# Side-chain swaps in a nanobody against a Pelotomaculum thioredoxin-like protein

The target is a thioredoxin-like fold domain-containing protein from Pelotomaculum.

Target sequence: MDIKVMGAGCAKCNKLEQMVMEVLADLNERVNVSHVRDFKEIASYGILRTPALIINGQVKLTGMVPPKEKLKEIITSEMTKRG

Its binding site spans a loop (G46 to R49), a strand (Q58 to T62) and the helical residues K40, A43, Y45, K70, E73, I74 and S77, numbered along that chain.

The starting binder is a nanobody: QVQLQESGGGLVQAGESLRLSCAASGGGYRYIDLGWFRQAPGKEREFVASIDVASGDTYAMDFVKGRFTISRDNSKNTLYLQMNSLKPEDTAVYYCAAQARRIGDTSYTLYAYWGQGTQVTVSS

Folding the sequences together gives this model.
Amino acid sequence: MDIKVMGAGCAKCNKLEQMVMEVLADLNERVNVSHVRDFKEIASYGILRTPALIINGQVKLTGMVPPKEKLKEIITSEMTKRG
Amino acid sequence: QVQLQESGGGLVQAGESLRLSCAASGGGYRYIDLGWFRQAPGKEREFVASIDVASGDTYAMDFVKGRFTISRDNSKNTLYLQMNSLKPEDTAVYYCAAQARRIGDTSYTLYAYWGQGTQVTVSS
């Protein structure tokens, strides 16, 4: 599982990244999380609003920091696809 | 599936205006974001402006702020880019883009769709 948080230099981008790390800790999971700031890479996904959450190359949300429980639902949903 | 078709490109003189249109069609999807990218020859594609479908809030890059206005006709699923005070540096292929969710999908996945592009050429 690969998680990317996309967006350049915004408070919401940092908050989303931090919340992802909190959810992964709650799930006791070790997953690579990167914060992508490169506009070329962000544009390649067709992202129109930041921050954005990408899991395994697929965009899951844009333009918001969701409630922690919603973020947990999203991440857990992607983990169960491998079971 | 979503189909996006741009129109309104052309050749204009510096300082003139041009309005681009993007018609969005196709069933089974709910649009989340709509917007515009551009790509000049030999350069990478870059974000220009977007609109959040739900709220109507708009976003634009600083290099076009005050000159370009993005808008949407909700009744026609048509996105517009009004381009004023055009400069030679605005010469590019302009792409309409969408992030959309499939209706009835229990997945959280958003799908990216692109138009074919419309050429804008601004001569000095």
């Amino acid at each position: 599982m690969d998680i990317k948080v996309m967006g350049a230099g915004c408070a919401k981008c940092n908050k989303l990244e931090q919340m992802v790390m909190e959810v992964l800790a709650d799930l006791n999971e070790r997953v690579n999380v990167s914060h992508v700031r490169d506009f070329k890479e962000i544009a390649s996904y067709g992202i129109l609003r930041t921050p954005a959450l990408i899991i395994n190359g697929q965009v899951k949300l844009t333009g918001m920091v969701p409630p922690k429980e919603k973020l947990k639902e999203i991440i857990t949903s992607e983990m169960t696809k491998r079971g | 599936q979503v189909q996006l078709q741009e129109s309104g490109g052309g050749l204009v003189q510096a300082g003139e205006s041009l309005r681009l249109s993007c018609a969005a069609s196709g069933g089974g999807y709910r649009y989340i974001d709509l917007g515009w990218f551009r790509q000049a020859p030999g350069k990478e594609r870059e974000f220009v402006a977007s609109i959040d479908v739900a709220s109507g809030d708009t976003y634009a890059m600083d290099f076009v702020k005050g000159r370009f206005t993005i808008s949407r006709d909700n009744s026609k699923n048509t996105l517009y880019l009004q381009m004023n005070s055009l400069k030679p540096e605005d010469t590019a292929v302009y792409y309409c883009a969408a992030q959309a969710r499939r209706i009835g999908d229990t997945s959280y996945t958003l799908y990216a769709y692109w138009g074919q592009g419309t050429q804008v050429t601004v001569s000095s």

Its numbering is also sequential and follows no antibody scheme. None of these binders has been made or assayed, so all structures and binding effects are predictions. Each design makes one swap in the reference, which is the best design so far and initially the starting nanobody.

## Q99I

The binder's Q99, in CDR3, hydrogen bonds to the backbone of target Y45 and G46. What happens with isoleucine in its place?

The modelled interface improves, and Q99I becomes part of the reference. I99 only grazes target Y45, G46, L48 and T62, while binder Y108 loses its contact with target K70. These contacts do not explain the gain, though a branched nonpolar side chain may suit the space.

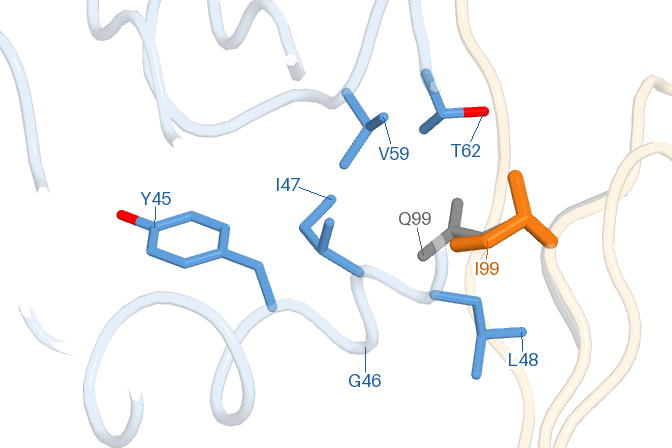
Q99I, with the old side chain gray, the new one orange, and target Y45, G46, I47, L48, V59 and T62 blue. Throughout, dashed lines are the polar contacts of just the one model drawn; the description keeps to bonds found in a majority of the models.

## L110Y

In CDR3, L110 lies against target V59, K60 and L61, and its backbone hydrogen bonds to that of V59. How does tyrosine fare here?

Predicted affinity decreases sharply, and L110 stays. The variant has no reliable modelled placement on the target. The larger ring may keep the two backbones from pairing.

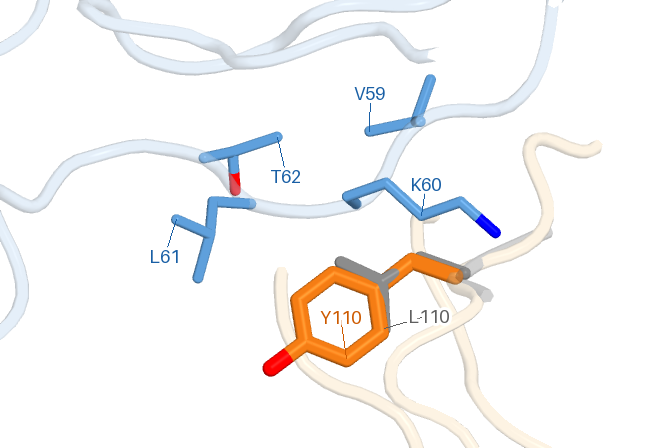
L110Y beside target V59, K60, L61 and T62.

## L110F

What if phenylalanine, a ring without the hydroxyl, replaces binder L110 against target V59 to L61?

The result is a large predicted loss, with no trustworthy bound arrangement. Since both aromatic swaps fare badly, ring size or shape is a likelier cause than tyrosine's hydroxyl.

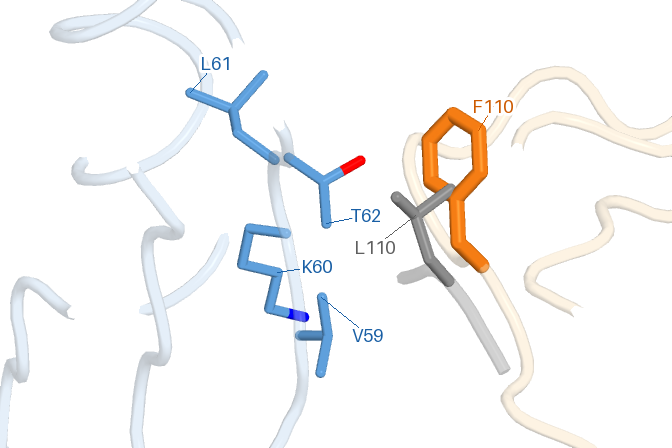
L110F overlaid on the reference pose, with target V59 to T62.

## I32H

I32, in CDR1, makes only glancing contact with target T62. What does histidine do at this position?

It is expected to hurt considerably, so I32 is kept. H32 has no stable contact with the target, although binder Y108 regains target K70. So little contact is lost that the cause may lie within the nanobody, where isoleucine could support the shape of CDR1.

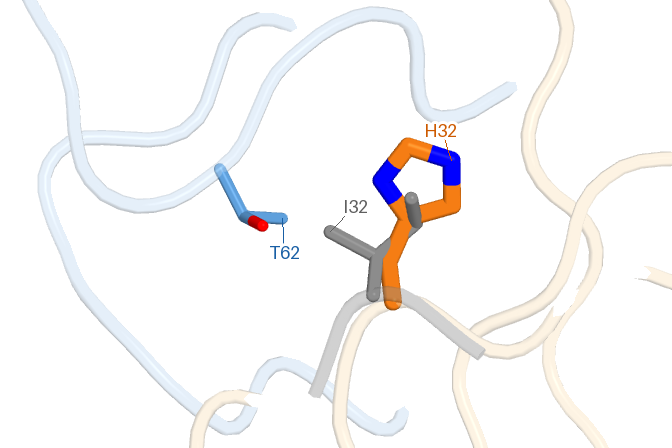
I32H near target T62.

## T109A

The CDR3 residue T109 rests on target Q58 and hydrogen bonds to target K60. What follows from trimming it to alanine?

The modelled interface deteriorates markedly, and the swap is dropped. A109 still meets Q58, and binder I99 settles against target L48, but the bond to K60 is gone. Threonine's hydroxyl probably helps fasten CDR3 to the strand.

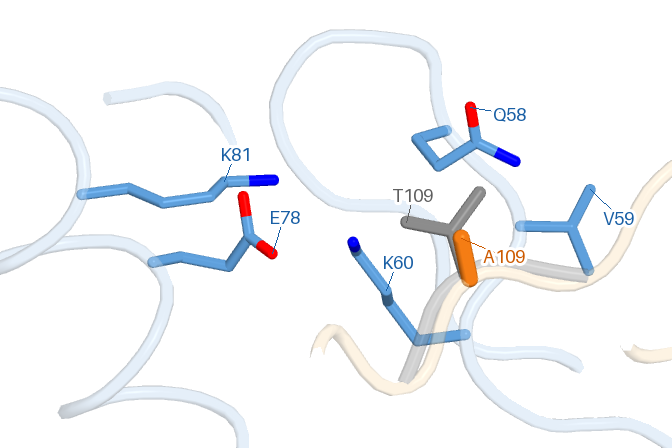
T109A with target Q58, V59, K60, E78 and K81.

## L110R

Binder L110 offers a nonpolar side chain to target V59, K60 and L61. How does a long, charged arginine compare?

Arginine is predicted to be very damaging, and the binder's position becomes uncertain. Positive charge near K60 may contribute, but arginine, tyrosine and phenylalanine are all larger than leucine, which suggests limited room.

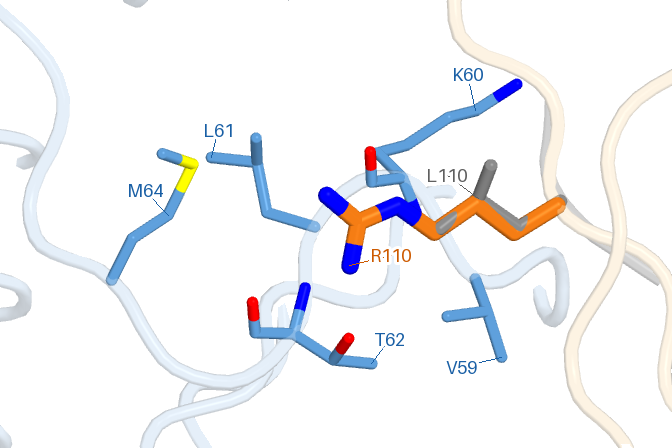
L110R superimposed on the reference pose, with target V59 to T62 and M64.

## G35L

G35, in CDR1, just brushes target L48. What comes of giving it a leucine side chain?

A steep predicted loss follows, and glycine remains. No dependable model of the complex emerges. The absence of a side chain here may be what leaves space for L48.

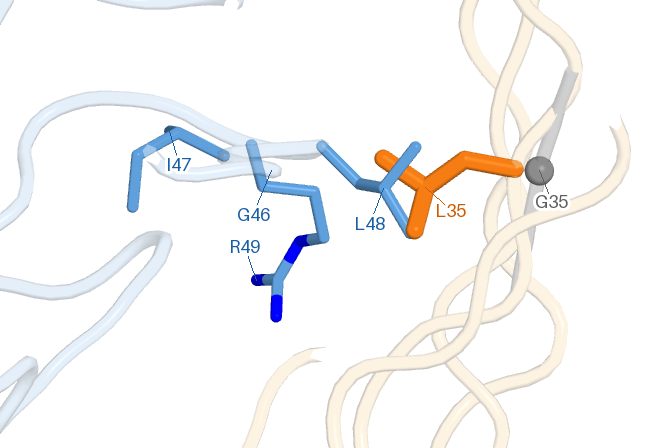
G35L laid onto the reference pose, with target G46 to R49.

## I99L

The binder's I99 lightly touches target Y45, G46, L48 and T62. Does its isomer leucine behave any differently?

Predicted affinity decreases greatly, with no convincing placement of the binder, so I99 stays. Nonpolar character alone seems insufficient. Isoleucine branches closer to the backbone than leucine or glutamine, which may help set the shape of CDR3.

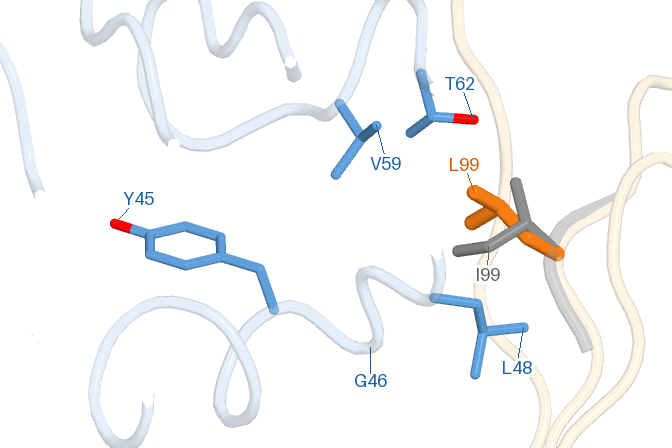
I99L among target Y45, G46, L48, V59 and T62.

## D52S

D52, in CDR2, lies against target R49 and forms a salt bridge with it. What is the effect of a small, neutral serine?

The swap is predicted to be advantageous, and the reference now carries D52S along with Q99I. S52 keeps the contact with R49 and hydrogen bonds to it. Elsewhere, binder Y59 loses its contact with R49, and binder Y108 regains target K70. Because binder D33 already pairs with R49, a second carboxylate may be unnecessary, and serine could supply a polar partner without crowding negative charges together.

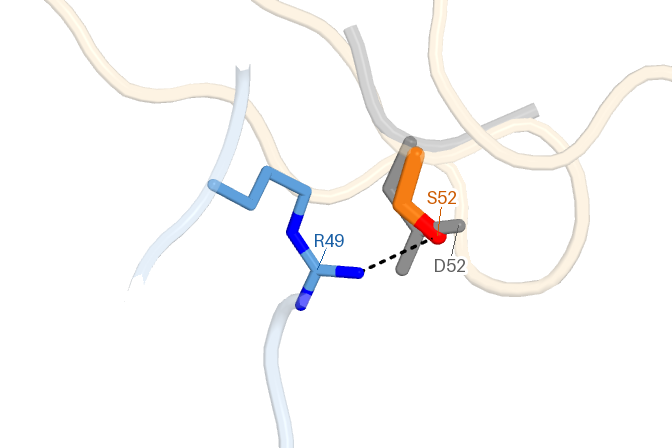
D52S next to target R49.

## Y108S

Y108, in CDR3, spreads over target K70, E73, I74 and S77 and hydrogen bonds to E73. What happens when serine supplies the hydroxyl instead?

The modelled interface deteriorates severely, leaving no reliable bound structure, and Y108 is retained. Serine is probably too short to cover the helix or reach E73.

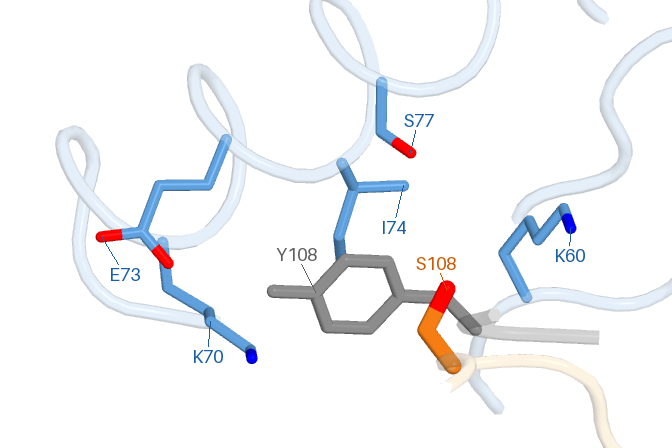
Y108S with target K60, K70, E73, I74 and S77.

## Y108Q

Glutamine is longer than serine and can also donate hydrogen bonds. How does it do in place of binder Y108, facing target E73 and its helical neighbors?

It is expected to hurt badly, and the binding geometry is unresolved. A flexible polar chain likely cannot replace the broad, flat face of the ring.

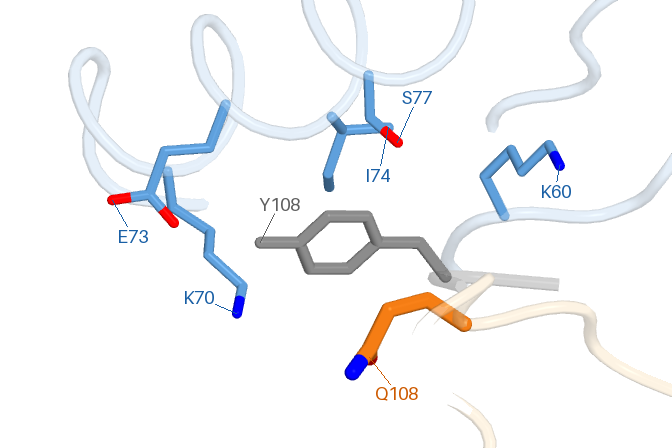
Y108Q overlaid on the reference pose, with target K60, K70, E73, I74 and S77.

## Y108L

Binder Y108's contacts include nonpolar target I74. What does a purely hydrophobic leucine make of this spot?

Leucine brings a large predicted loss and no credible docked arrangement. Hydrophobicity apparently does not make up for tyrosine's reach and its bond to target E73.

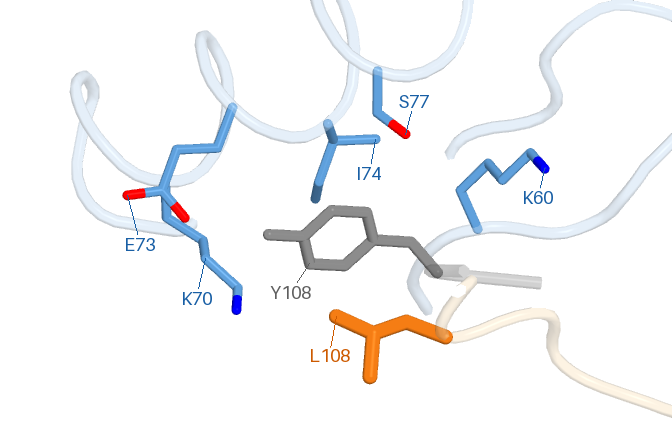
Y108L set on the reference pose, with target K60, K70, E73, I74 and S77.

## Y108A

What if binder Y108, which covers the target helix from K70 to S77, is cut back to alanine?

Predicted affinity decreases steeply, and the binder cannot be placed with confidence. A methyl group presumably leaves most of that surface uncovered.

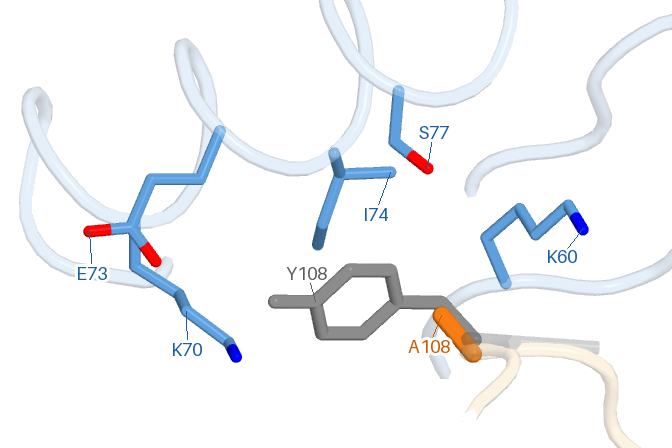
Y108A beside target K60, K70, E73, I74 and S77.

## A97G

At the base of CDR3, A97 sits against target L48. How does the design respond to glycine there?

The swap is predicted to be highly damaging, so A97 stays. No well-defined complex results. Removing the methyl group may open a gap beside L48, loosen the loop's backbone, or both.

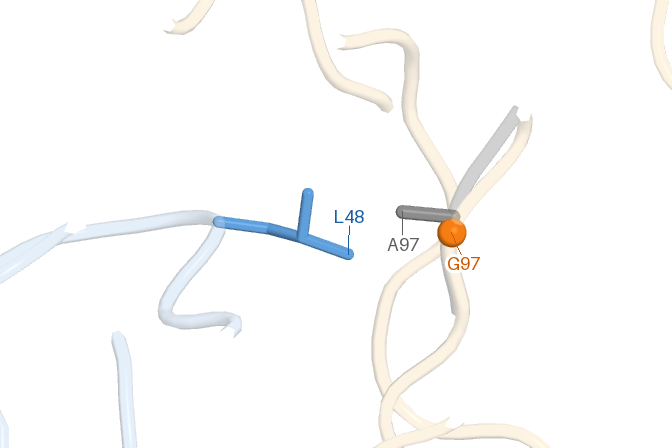
A97G near target L48.

## I32D

Binder I32 only skims target T62. What does a negatively charged aspartate change?

The modelled interface deteriorates substantially, and D32 finds no lasting partner on the target. As with histidine, the contacts do not account for the size of the loss. Both results fit a need for a nonpolar residue supporting CDR1.

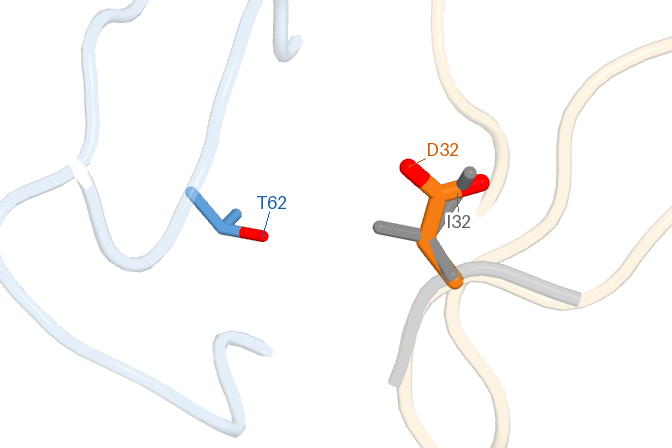
I32D with target T62.

## S50D

S50, in CDR2, touches target L48 and hydrogen bonds to its backbone. With target R49 close by, how does aspartate fare?

There is a heavy predicted loss, without a dependable pose, and S50 is kept. A charged aspartate cannot donate a hydrogen bond as serine does, and it may be too large and polar to sit beside L48.

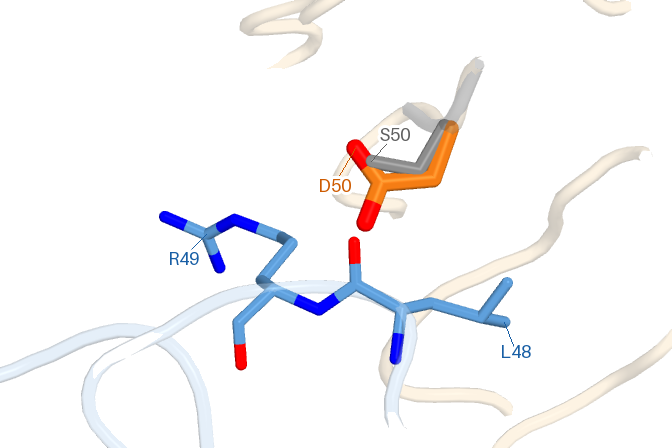
S50D superimposed on the reference pose, with target L48 and R49.

## Y108R

Binder Y108 contacts both acidic E73 and basic K70 on the target. What happens when arginine takes its place?

Arginine is expected to hurt greatly, and the model gives no firm binding position. A salt bridge to E73 is conceivable, but the flexible chain probably covers the helix poorly and may be repelled by K70.

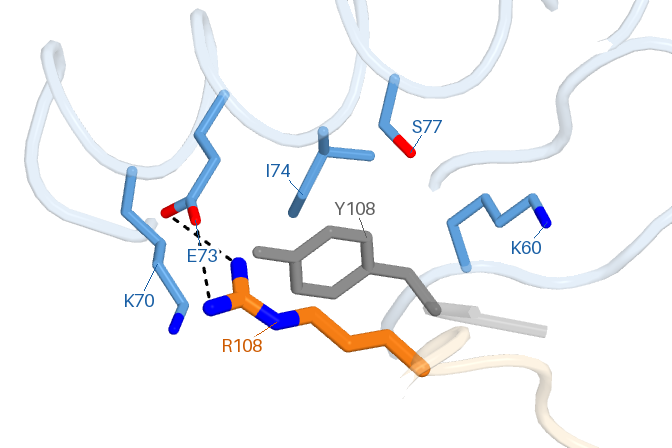
Y108R among target K60, K70, E73, I74 and S77.

## D33E

D33, in CDR1, lies against target L48 and R49, forms a salt bridge with R49 and hydrogen bonds to target T62. Does lengthening it to glutamate matter?

Predicted affinity decreases sharply, with no reliable complex to inspect, and D33 remains. The charge is the same, so geometry is the likely cause: the longer chain may be unable to serve R49 and T62 together.

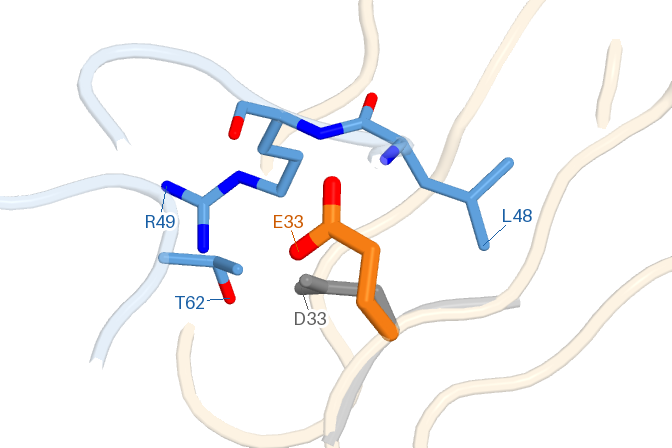
D33E laid onto the reference pose, with target L48, R49 and T62.

## Y108H

How does histidine, a smaller polar ring, compare with binder Y108 against target K70, E73, I74 and S77?

It is predicted to be strongly damaging, and tyrosine stays. H108 holds on to I74 alone and makes no hydrogen bond to E73. Together with the other swaps here, this suggests that the helix favors tyrosine's combination of a broad ring and a distant hydroxyl.

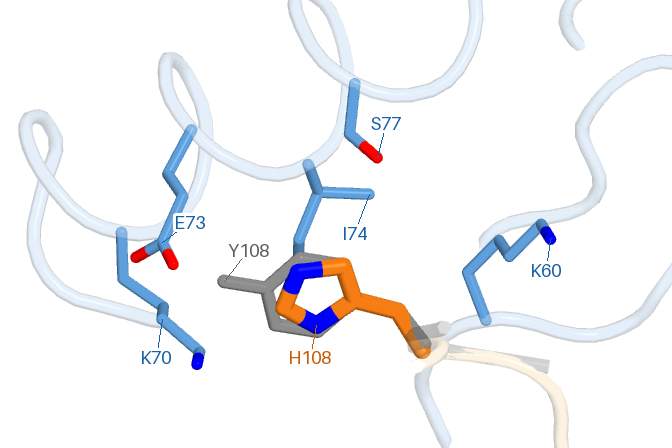
Y108H with target K60, K70, E73, I74 and S77.

## The resulting design

The best design overall carries Q99I and D52S. It shows a large predicted gain over the starting nanobody, and its interface is modelled with confidence.

Its sequence: QVQLQESGGGLVQAGESLRLSCAASGGGYRYIDLGWFRQAPGKEREFVASISVASGDTYAMDFVKGRFTISRDNSKNTLYLQMNSLKPEDTAVYYCAAIARRIGDTSYTLYAYWGQGTQVTVSS

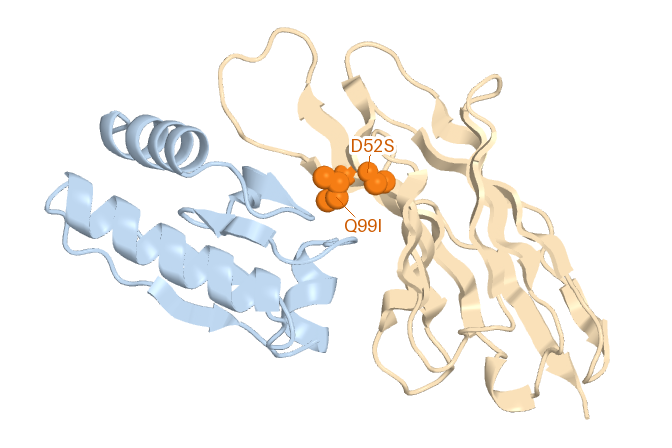
The whole final complex, with the target pale blue, the binder pale orange, and the swapped side chains I99 and S52 as orange spheres.

## What does this target want from a binder?

The predictions favor a close fit around target L48, formed by binder D33, F37, F47, S50 and A97, with glycine at 35 apparently leaving room. For target R49, they favor a short acid at binder position 33 and a neutral serine at 52. The framework also contributes a salt bridge from E44 to target K40 and a contact from W114 to target G46, though no swap probes the framework.

In CDR3, the predictions favor tyrosine at 108 across the target helix, threonine at 109 to hydrogen bond with target Q58 and K60, and leucine at 110, where the backbone pairs with target V59. Isoleucine is preferred at binder positions 32 and 99, despite little direct contact.

On the binder, the predictions argue against added bulk at 35 or 110, polar replacements at 32, an acid at 50, trimming 97 or 109, and giving up Y108. Even swaps as conservative as D33E and I99L bring large predicted losses, so side-chain length and branching appear to matter here alongside chemical class.